Editing a nanobody against the ribosomal processing cysteine protease Prp

The starting design is a 124-residue nanobody that sits against a helix and neighbouring strands of Prp, a protease from Eubacteriales. All structures here are models, and every effect on binding is a prediction drawn from them, not a measurement.

Target sequence: MTTITYTEHDLVIDGHSGNPIVCTGISAISQMVANFVEERGWADVIVSDGHLEIRNVPDEHCGNALFQAMVIAFEDIAVQYPDCVKIVIE

Starting nanobody: QVQLQESGGGLVQTGGSLRLSCKASGRNSYLYARAWSRQAPGKQREFVASISVGGIYTYYSGSVKGRFTVSRDNAKETVYLQMNDLKPEDSAVYYCAAGRRISPGYEDIEVDYWGRGTQVTVSS

Predicted starting complex, target first:
Amino acid sequence: MTTITYTEHDLVIDGHSGNPIVCTGISAISQMVANFVEERGWADVIVSDGHLEIRNVPDEHCGNALFQAMVIAFEDIAVQYPDCVKIVIE
Amino acid sequence: QVQLQESGGGLVQTGGSLRLSCKASGRNSYLYARAWSRQAPGKQREFVASISVGGIYTYYSGSVKGRFTVSRDNAKETVYLQMNDLKPEDSAVYYCAAGRRISPGYEDIEVDYWGRGTQVTVSS
């Protein structure tokens, strides 16, 4: 089970989904977003095995087009693979 | 925190139309699936309609399908319910909700926040 947790300024993706297709999809989307925001200094990125954090997104970037596209893509995966991915909003 | 405020309720004749709005205040409202439920006096709250984060997936109860349309505008942090061909049995307090989807159908939303409600009264 992969848990994708949104908080006010942060995103945490933790755990393995148990499905290689799902893991690949989540990793592709999350790495694209993480690289984008880190390169531009929008957020702090922390990566370890089976774990990704995007931290401290400033107010002017919360809800921007990049993050909206990411959130939609993760919802689409979670809809198709509900036993592999859980979305949490804290 | 997300706060939800419904508007657009009122009195309308049978066969008429109303458009309800639900504005979210809170910076992360775009993260939530949104829904409408309603409650008539002496009855249990019942699901009316829901809409996904991206707005592509919509779901309706059988009693309103074909007459009501849910839509969302994430830039305005607002969800709408267009209600057409209204009937007296549609009279209720309508609540908007924000939450997380918990099954393949959007009818099963775990609600995190409820609005205060807006009254819709359909007269004969």

Residues are numbered sequentially along each chain, not by an antibody scheme. In the binder's first loop, CDR1, Arg27 forms salt bridges with target Glu8 and Asp59, and Asn28 hydrogen-bonds to the target backbone nearby. Binder Tyr30, Leu31 and Tyr32 cover a largely nonpolar patch that includes target Tyr6, Val71 and Ile89. From CDR2, the backbone of Val53 hydrogen-bonds to Glu75 on the target helix. In CDR3, Arg100 lies on target Ile89, Arg101 on target Val79 and Tyr106 on target Glu75.

Each mutant is built from, and compared with, the best design so far, called the reference. All edits are in the binder.

1. Arg101Leu replaces the CDR3 arginine that rests on target Val79. The edit is predicted to stabilize the complex, and this mutant becomes the reference. Leu101 only grazes target Glu75, while binder Tyr106 loses its hold on that glutamate and lies against target Val79. An uncharged side chain may suit the surroundings of the valine better, though the contacts do not clearly explain the gain.

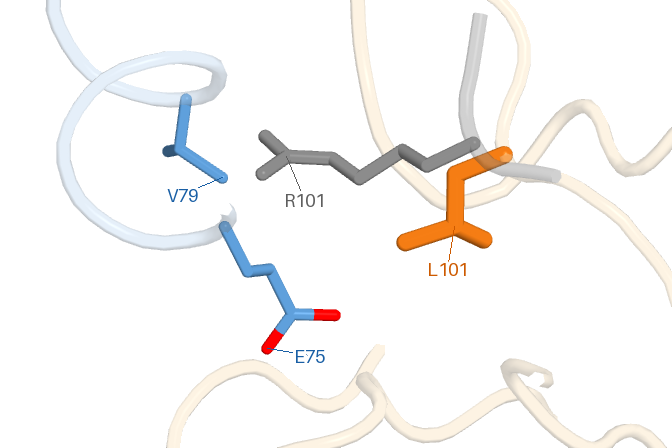
Arg101Leu near target Glu75 and Val79, with the old side chain in gray, the new one in orange and target residues in blue. Only one of the repeated predictions is pictured each time, with dashes for its possible hydrogen bonds; the description keeps to bonds found in a majority of the models.

2. This mutant combines Tyr30Phe, Tyr32Leu, Gly54Ser and Tyr106Glu. In the reference, Tyr30 lies across target Gly63, Phe67, Gln68 and Val71, Tyr32 covers target Ile89, the Gly54 backbone bonds to target Glu75, and Tyr106 meets target Val79. By the model, the mutant is far less likely to bind, and it is set aside. No reliable pose emerges. Losing an aromatic ring and adding an acid near an acidic helix are both plausible causes.

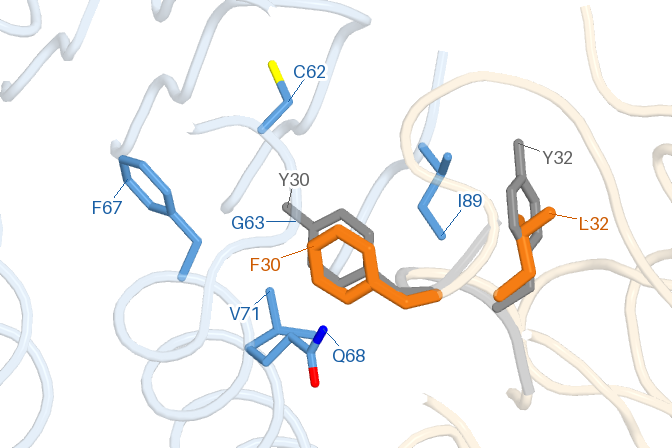
Tyr30Phe and Tyr32Leu, with target Gly63, Phe67, Gln68, Val71 and Ile89.

3. Asn28Lys alters a CDR1 residue that hydrogen-bonds to the backbone of target Thr7. The change is predicted to be advantageous and is carried forward. Lys28 lies along target Glu8 and bonds to the backbone of target Glu90, and binder Arg27 now packs against target Asp59. A long, positive side chain probably suits this acidic corner, provided its tip can reach a partner.

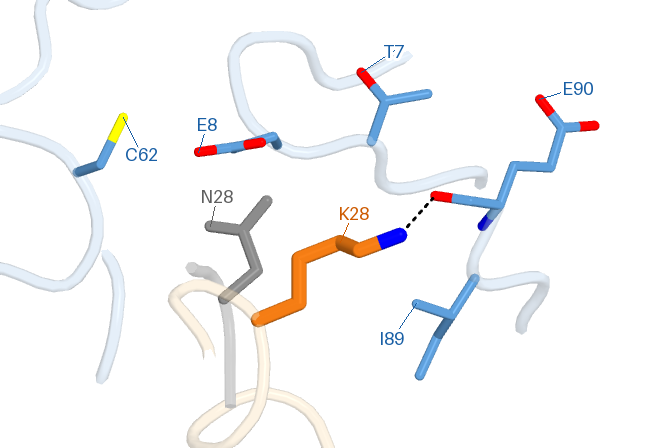
Asn28Lys among target Thr7, Glu8, Ile89 and Glu90.

4. Tyr57Arg changes a CDR2 residue that only brushes target Asp76. The edit is predicted to be tolerated, with no clear gain, so the reference stays. Arg57 also just brushes the aspartate, although binder Tyr30 and Val53 add contacts with target Phe67 and Val71, respectively. Opposite charges seem to offer little when they do not pair up.

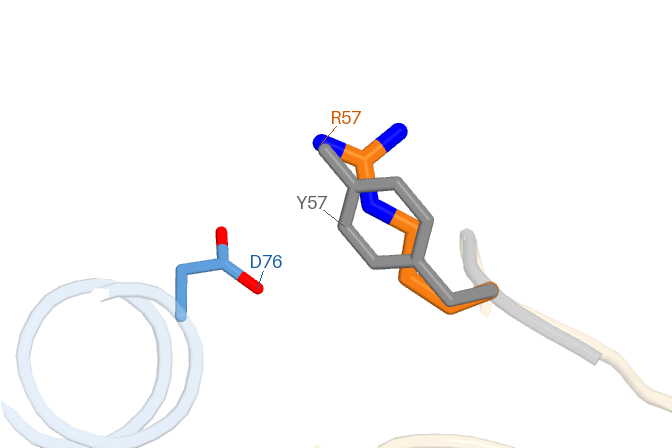
Tyr57Arg beside target Asp76.

5. Pro104Gly removes a CDR3 proline in faint contact with target Val79. The model finds this mutant about as likely to bind as the reference, which is retained. Gly104 skims target Pro82, and binder Tyr57 gains a hydrogen bond to target Asp76. The proline's rigidity appears dispensable at this edge of the interface.

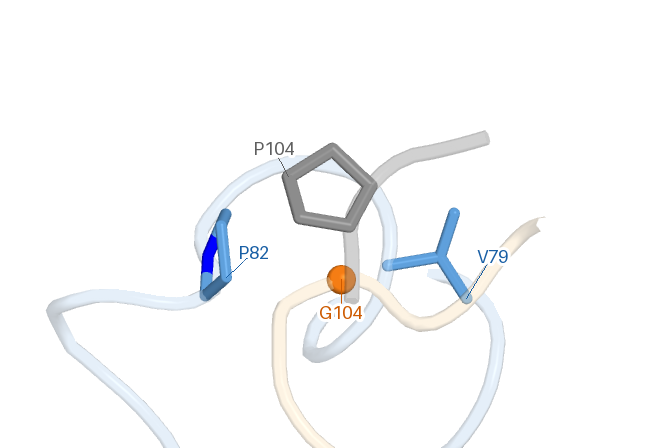
Pro104Gly near target Val79 and Pro82, with the old binder laid onto the new pose.

6. Arg27Tyr, Leu31Tyr, Tyr32Phe and Tyr106His arrive together. Arg27 pairs with target Glu8 and Asp59, Leu31 sits among target Tyr6, Val71 and Ile89, Tyr32 touches the same isoleucine, and Tyr106 touches target Val79. The set is predicted to destabilize the complex greatly and is dropped. Tyr27 reaches target Glu8, Ile89 and Glu90, Tyr31 adds a bond to the backbone of target Thr7, and the other new rings keep the old contacts. The lost salt bridges may outweigh these additions, but no edit is isolated.

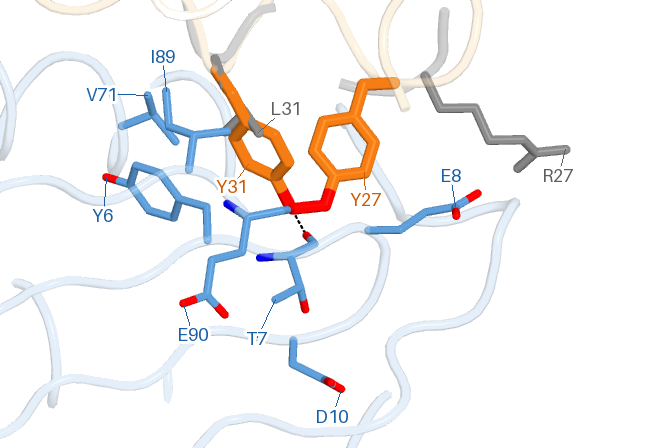
Arg27Tyr and Leu31Tyr, with target Tyr6, Thr7, Glu8, Val71, Ile89 and Glu90.

7. Here the edits are Arg27Tyr, Lys28Arg, Tyr57Pro and Leu101Met. Arg27 and Lys28 engage the target's acidic corner around Glu8, while Tyr57 and Leu101 lightly touch its helix. The prediction is that the combination is severely damaging, so it is not kept. Tyr27 scarcely meets target Glu8, and Arg28 bonds to the backbone of target Thr7 instead of Glu90. Pro57 has no lasting contact, and Met101 remains peripheral. Weaker charge pairing is again a suspect, as is a proline distorting CDR2.

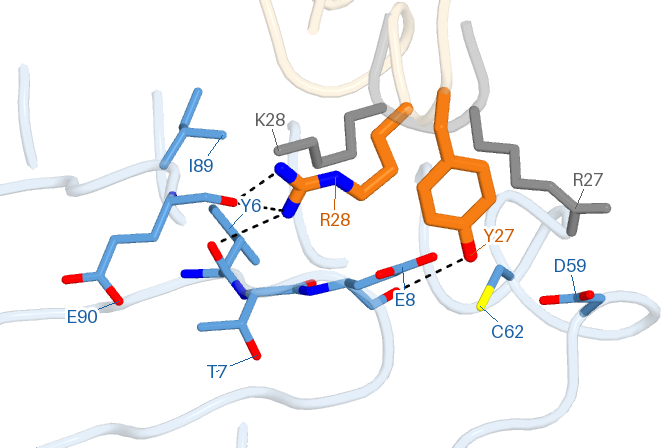
Lys28Arg and Arg27Tyr, with target Thr7, Glu8, Asp59 and Glu90.

8. Ala33Val, Val53Glu, Arg100Trp and Ser103Phe all add bulk. Ala33 and Ser103 lie at the fringe, near target Glu75 and Val79 respectively. Val53 sits on Glu75, and Arg100 packs against target Ile87 and Ile89 while bonding to the backbone of the former. Binding becomes far less likely, by the model, and the reference stands. With no dependable pose, the cause is uncertain, but Glu53 would face a like charge and tryptophan could hardly reproduce the arginine's reach.

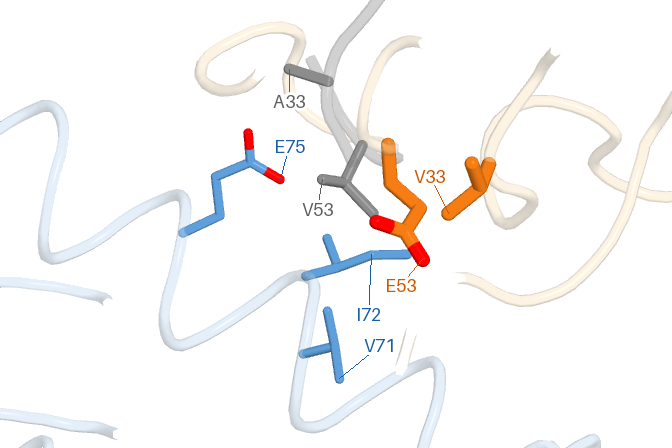
Val53Glu and Ala33Val, with target Val71, Ile72 and Glu75.

9. This mutant carries Arg27Ile, Tyr30Phe, Ser52Asp and Tyr106Val. The original residues contact, in order, target Glu8 and Asp59, Gly63 and Gln68, Glu75 (faintly), and Val79. A large destabilization of the complex is predicted, and the edits are discarded. The model cannot place the binder with confidence. Removing a positive charge and adding a negative one probably both work against binding to so acidic a surface.

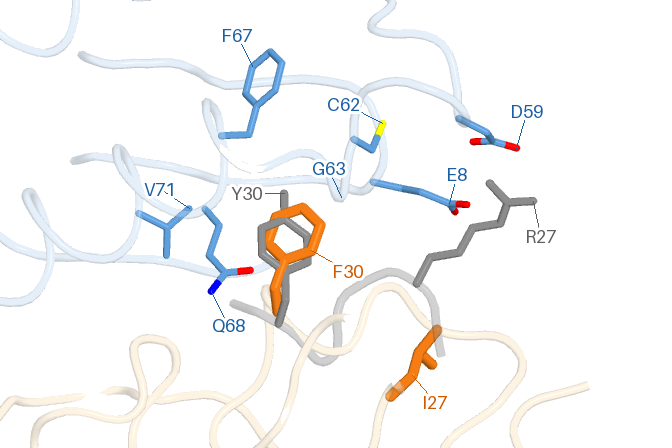
Tyr30Phe and Arg27Ile, with target Glu8, Asp59, Gly63 and Gln68.

10. Ser52Gly trims a CDR2 side chain that hardly touches target Glu75. It is predicted to be tolerated without improving on the reference, which stays. Gly52 remains just within reach of the glutamate, and binder Tyr30 and Val53 both gain contact with target Val71. The serine hydroxyl seems to contribute little.

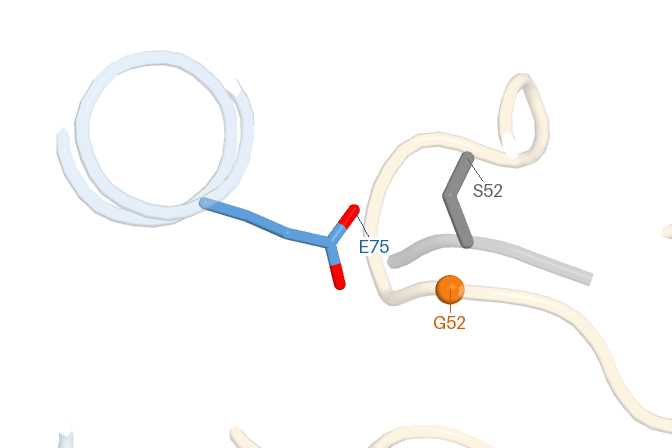
Ser52Gly next to target Glu75.

11. Lys28His, Tyr30Lys, Pro104Ile and Tyr106Leu span CDR1 and CDR3. Lys28 engages target Glu8 and Glu90, Tyr30 rests on target Gly63 and Gln68, and Pro104 and Tyr106 flank target Val79. Together they are predicted to be highly damaging and go no further. No trustworthy pose is found. Histidine is shorter than lysine and usually neutral, and lysine lacks tyrosine's flat face, so either CDR1 edit could be responsible.

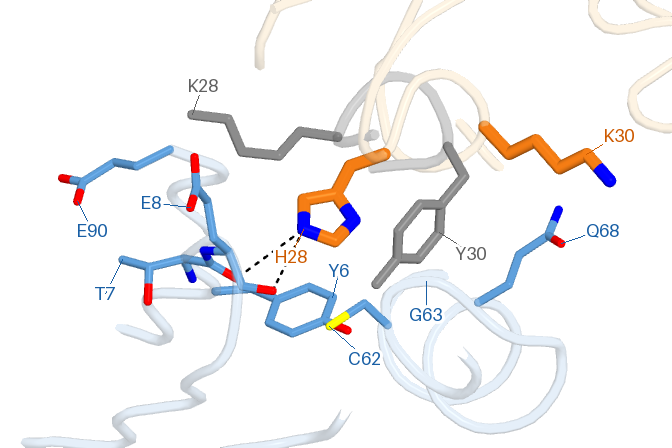
Lys28His and Tyr30Lys, with target Glu8, Gly63, Gln68 and Glu90.

12. Leu101Val shortens a side chain in light contact with target Glu75 and Val79. This mutant is less likely to bind, by the model, so leucine stays. Val101 packs against target Val79 but no longer reaches Glu75. Leucine's extra length may matter, or branching next to the backbone may strain the loop.

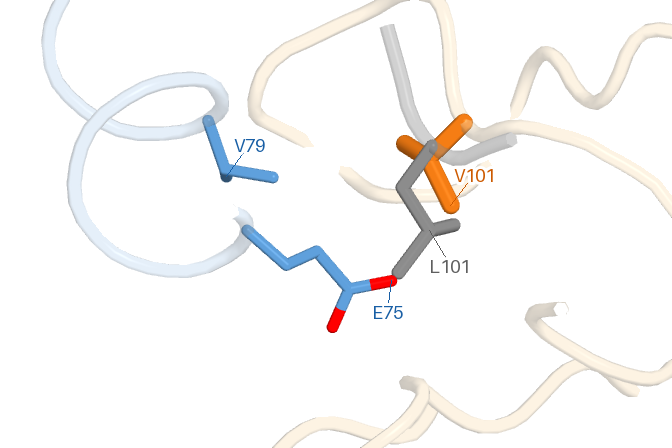
Leu101Val with target Glu75 and Val79.

13. Tyr32Leu, now alone, replaces the ring lying on target Ile89. The edit is predicted to destabilize the complex severely and is rejected. The binder has no reliable pose, so this edit could by itself account for the result of mutant 2. Being nonpolar is apparently not enough here: the tyrosine may supply a broad face for the isoleucine or support the shape of CDR1.

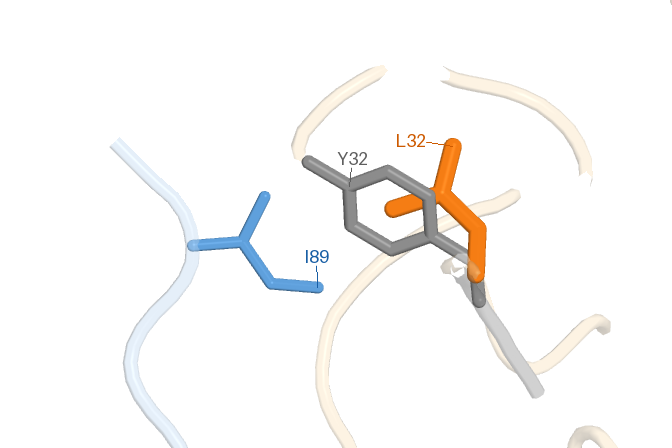
Tyr32Leu beside target Ile89.

14. Ser52Gly, Tyr57Arg, Pro104Gly and Tyr106Gly are combined. Ser52, Tyr57 and Pro104 only skim target Glu75, Asp76 and Val79, respectively, while Tyr106 packs on Val79. The mutant is predicted to stabilize the complex and becomes the reference. Arg57 now forms a salt bridge with target Asp76 and lies against Val79. Gly106 has no steady contact, but binder Leu101 settles on target Glu75 and Val79, and binder Val53 gains target Val71. The first three edits were each neutral alone, and the fourth is untested alone. Clearing bulk may let the arginine and leucine close in, but the credit belongs to the set.

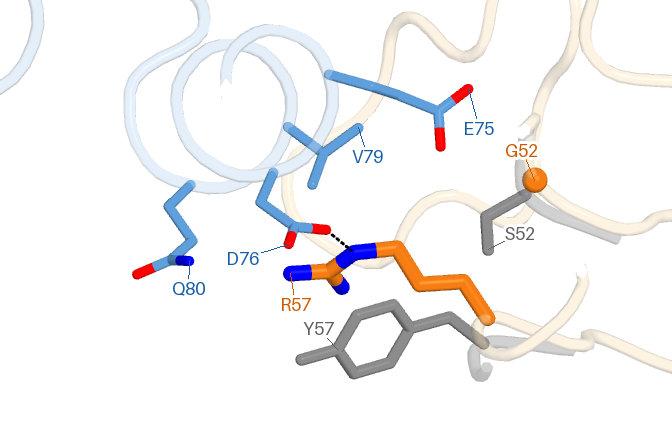
Tyr57Arg and Ser52Gly, with target Glu75, Asp76, Val79 and Gln80.

15. This mutant has Gly52Ser, Val53Thr, Leu101Ile and Ile102Gly. Val53 lies on target Val71, Ile72 and Glu75, and Leu101 on Glu75 and Val79. Gly52 and Ile102 just graze target Glu75 and Pro82, respectively. The model makes binding much less likely, and the reference is unchanged. Thr53 adds a hydrogen bond to target Glu75 but loses Ile72, Ile101 keeps only target Val79, and Gly102 has no stable contact. Binder Arg100 also lets go of target Ile87. The new bond probably cannot repay the lost packing.

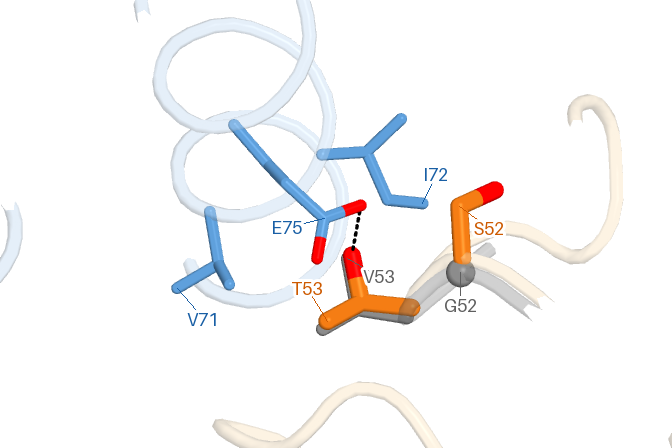
Val53Thr and Gly52Ser, with target Val71, Ile72 and Glu75.

16. Ile102Val takes a carbon from a CDR3 residue that scarcely meets target Pro82. The predicted effect is neutral, and the edit is not adopted. Val102 makes the same glancing contact, which suggests that the extra carbon does little for the interface.

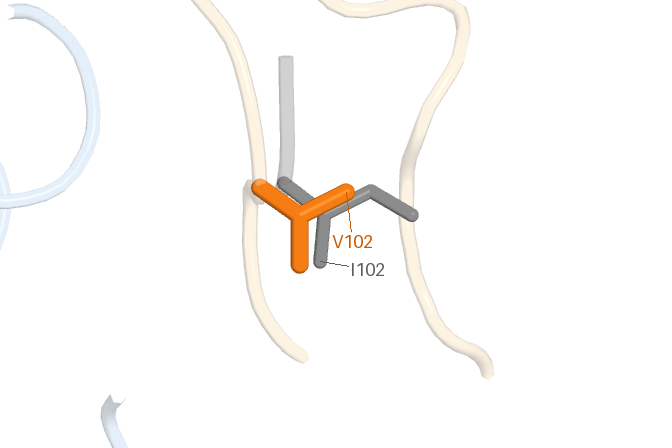
Ile102Val, with no target residue close enough to be drawn.

17. Tyr30Thr, Leu31Lys, Tyr32Phe and Gly104Ser are made together. The three CDR1 residues cover target Tyr6, Gly63, Gln68, Val71 and Ile89, and Gly104 skims target Val79. These edits are predicted to be very damaging and are left behind. Thr30 only brushes target Gln68, and Lys31 keeps target Tyr6 but loses Val71 and Ile89. Phe32 stays on that isoleucine, and Ser104 makes a backbone-to-backbone hydrogen bond with target Val79. The likeliest cost is poorer cover of the nonpolar patch, with a charge placed beside it.

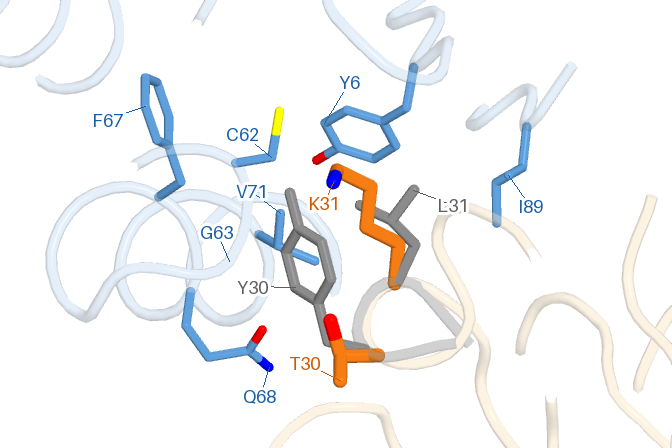
Leu31Lys and Tyr30Thr, with target Tyr6, Gly63, Gln68, Val71 and Ile89.

18. The edits are Lys28Glu, Tyr30Phe, Gly52Ser and Val53Ile. Lys28 contacts target Glu8 and Glu90, Tyr30 meets target Gly63 and Gln68, Gly52 is near target Glu75, and Val53 lies on the target helix. The complex is predicted to be strongly destabilized, so the reference holds. Phe30 extends its packing to target Phe67 and Val71, while Ser52 and Ile53 preserve the earlier contacts. Glu28, however, sits close to target Glu8, making charge repulsion the most plausible explanation.

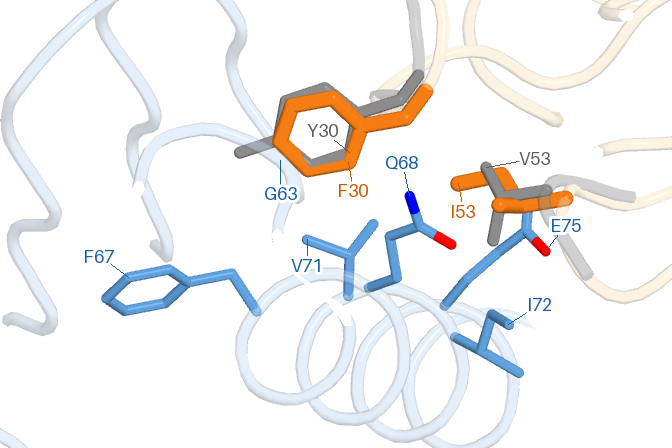
Val53Ile and Tyr30Phe, with target Phe67, Gln68, Val71, Ile72 and Glu75.

19. Gly52Tyr puts a ring where glycine barely reaches target Glu75. By the model, this mutant is far less likely to bind, and it is not kept. Tyr52 packs on target Glu75 and Val79, but binder Val53 loses target Val71 and Ile72, and binder Arg100 loses its bond to target Ile87. Since serine and glycine were interchangeable earlier, the ring probably acts as a wedge in a tight space.

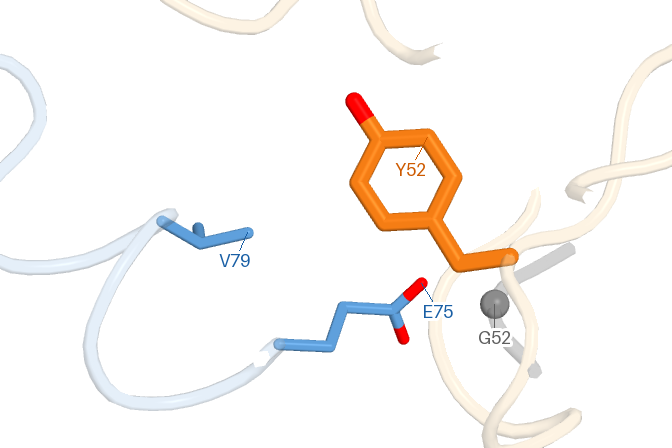
Gly52Tyr with target Glu75 and Val79.

The best design overall is mutant 14, which carries Asn28Lys, Ser52Gly, Tyr57Arg, Arg101Leu, Pro104Gly and Tyr106Gly. By the model, it is far more likely to bind than the starting nanobody, and its interface is predicted with confidence.

Final nanobody: QVQLQESGGGLVQTGGSLRLSCKASGRKSYLYARAWSRQAPGKQREFVASIGVGGIRTYYSGSVKGRFTVSRDNAKETVYLQMNDLKPEDSAVYYCAAGRLISGGGEDIEVDYWGRGTQVTVSS

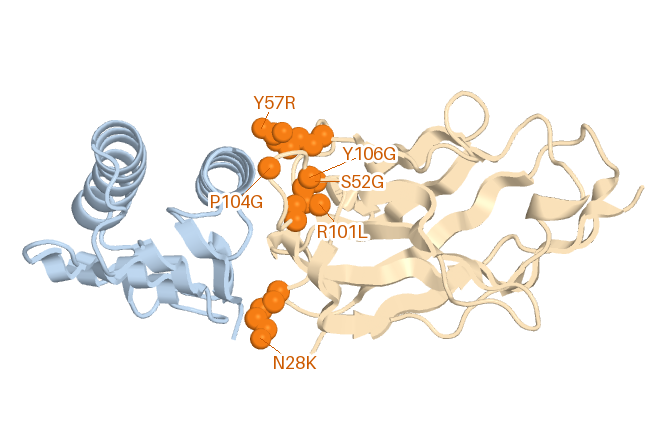
The whole final complex, with the target in pale blue, the binder in pale orange and the side chains that differ from the start as orange spheres.

Against Prp, the predictions favor positive charges around a nonpolar centre. Binder Arg27 pairs with target Glu8 and Asp59, and binder Lys28 reaches the backbone of target Glu90. Binder Arg57 pairs with target Asp76, but only when accompanied by glycines at binder positions 52, 104 and 106, whose separate roles are unresolved.

In the centre, the model favors keeping binder Tyr30, Leu31 and Tyr32 over the patch running from target Gly63 and Gln68 to Tyr6, Val71 and Ile89, with the most direct evidence for Tyr32. Along the target helix, it favors a compact nonpolar residue at binder position 53, as with valine, and leucine at 101. Binder Arg100 holds the target strand at Ile87 and Ile89, while binder positions 102 and 104 allow some variation.

The predictions argue against leucine at binder position 32, a large ring at 52 and valine at 101. Less directly, from combined edits, they argue against losing Arg27, placing a charge at 31, or bringing acidic side chains near target Glu8 and Glu75. A new contact offers little predicted benefit when it displaces those that already carry the interface.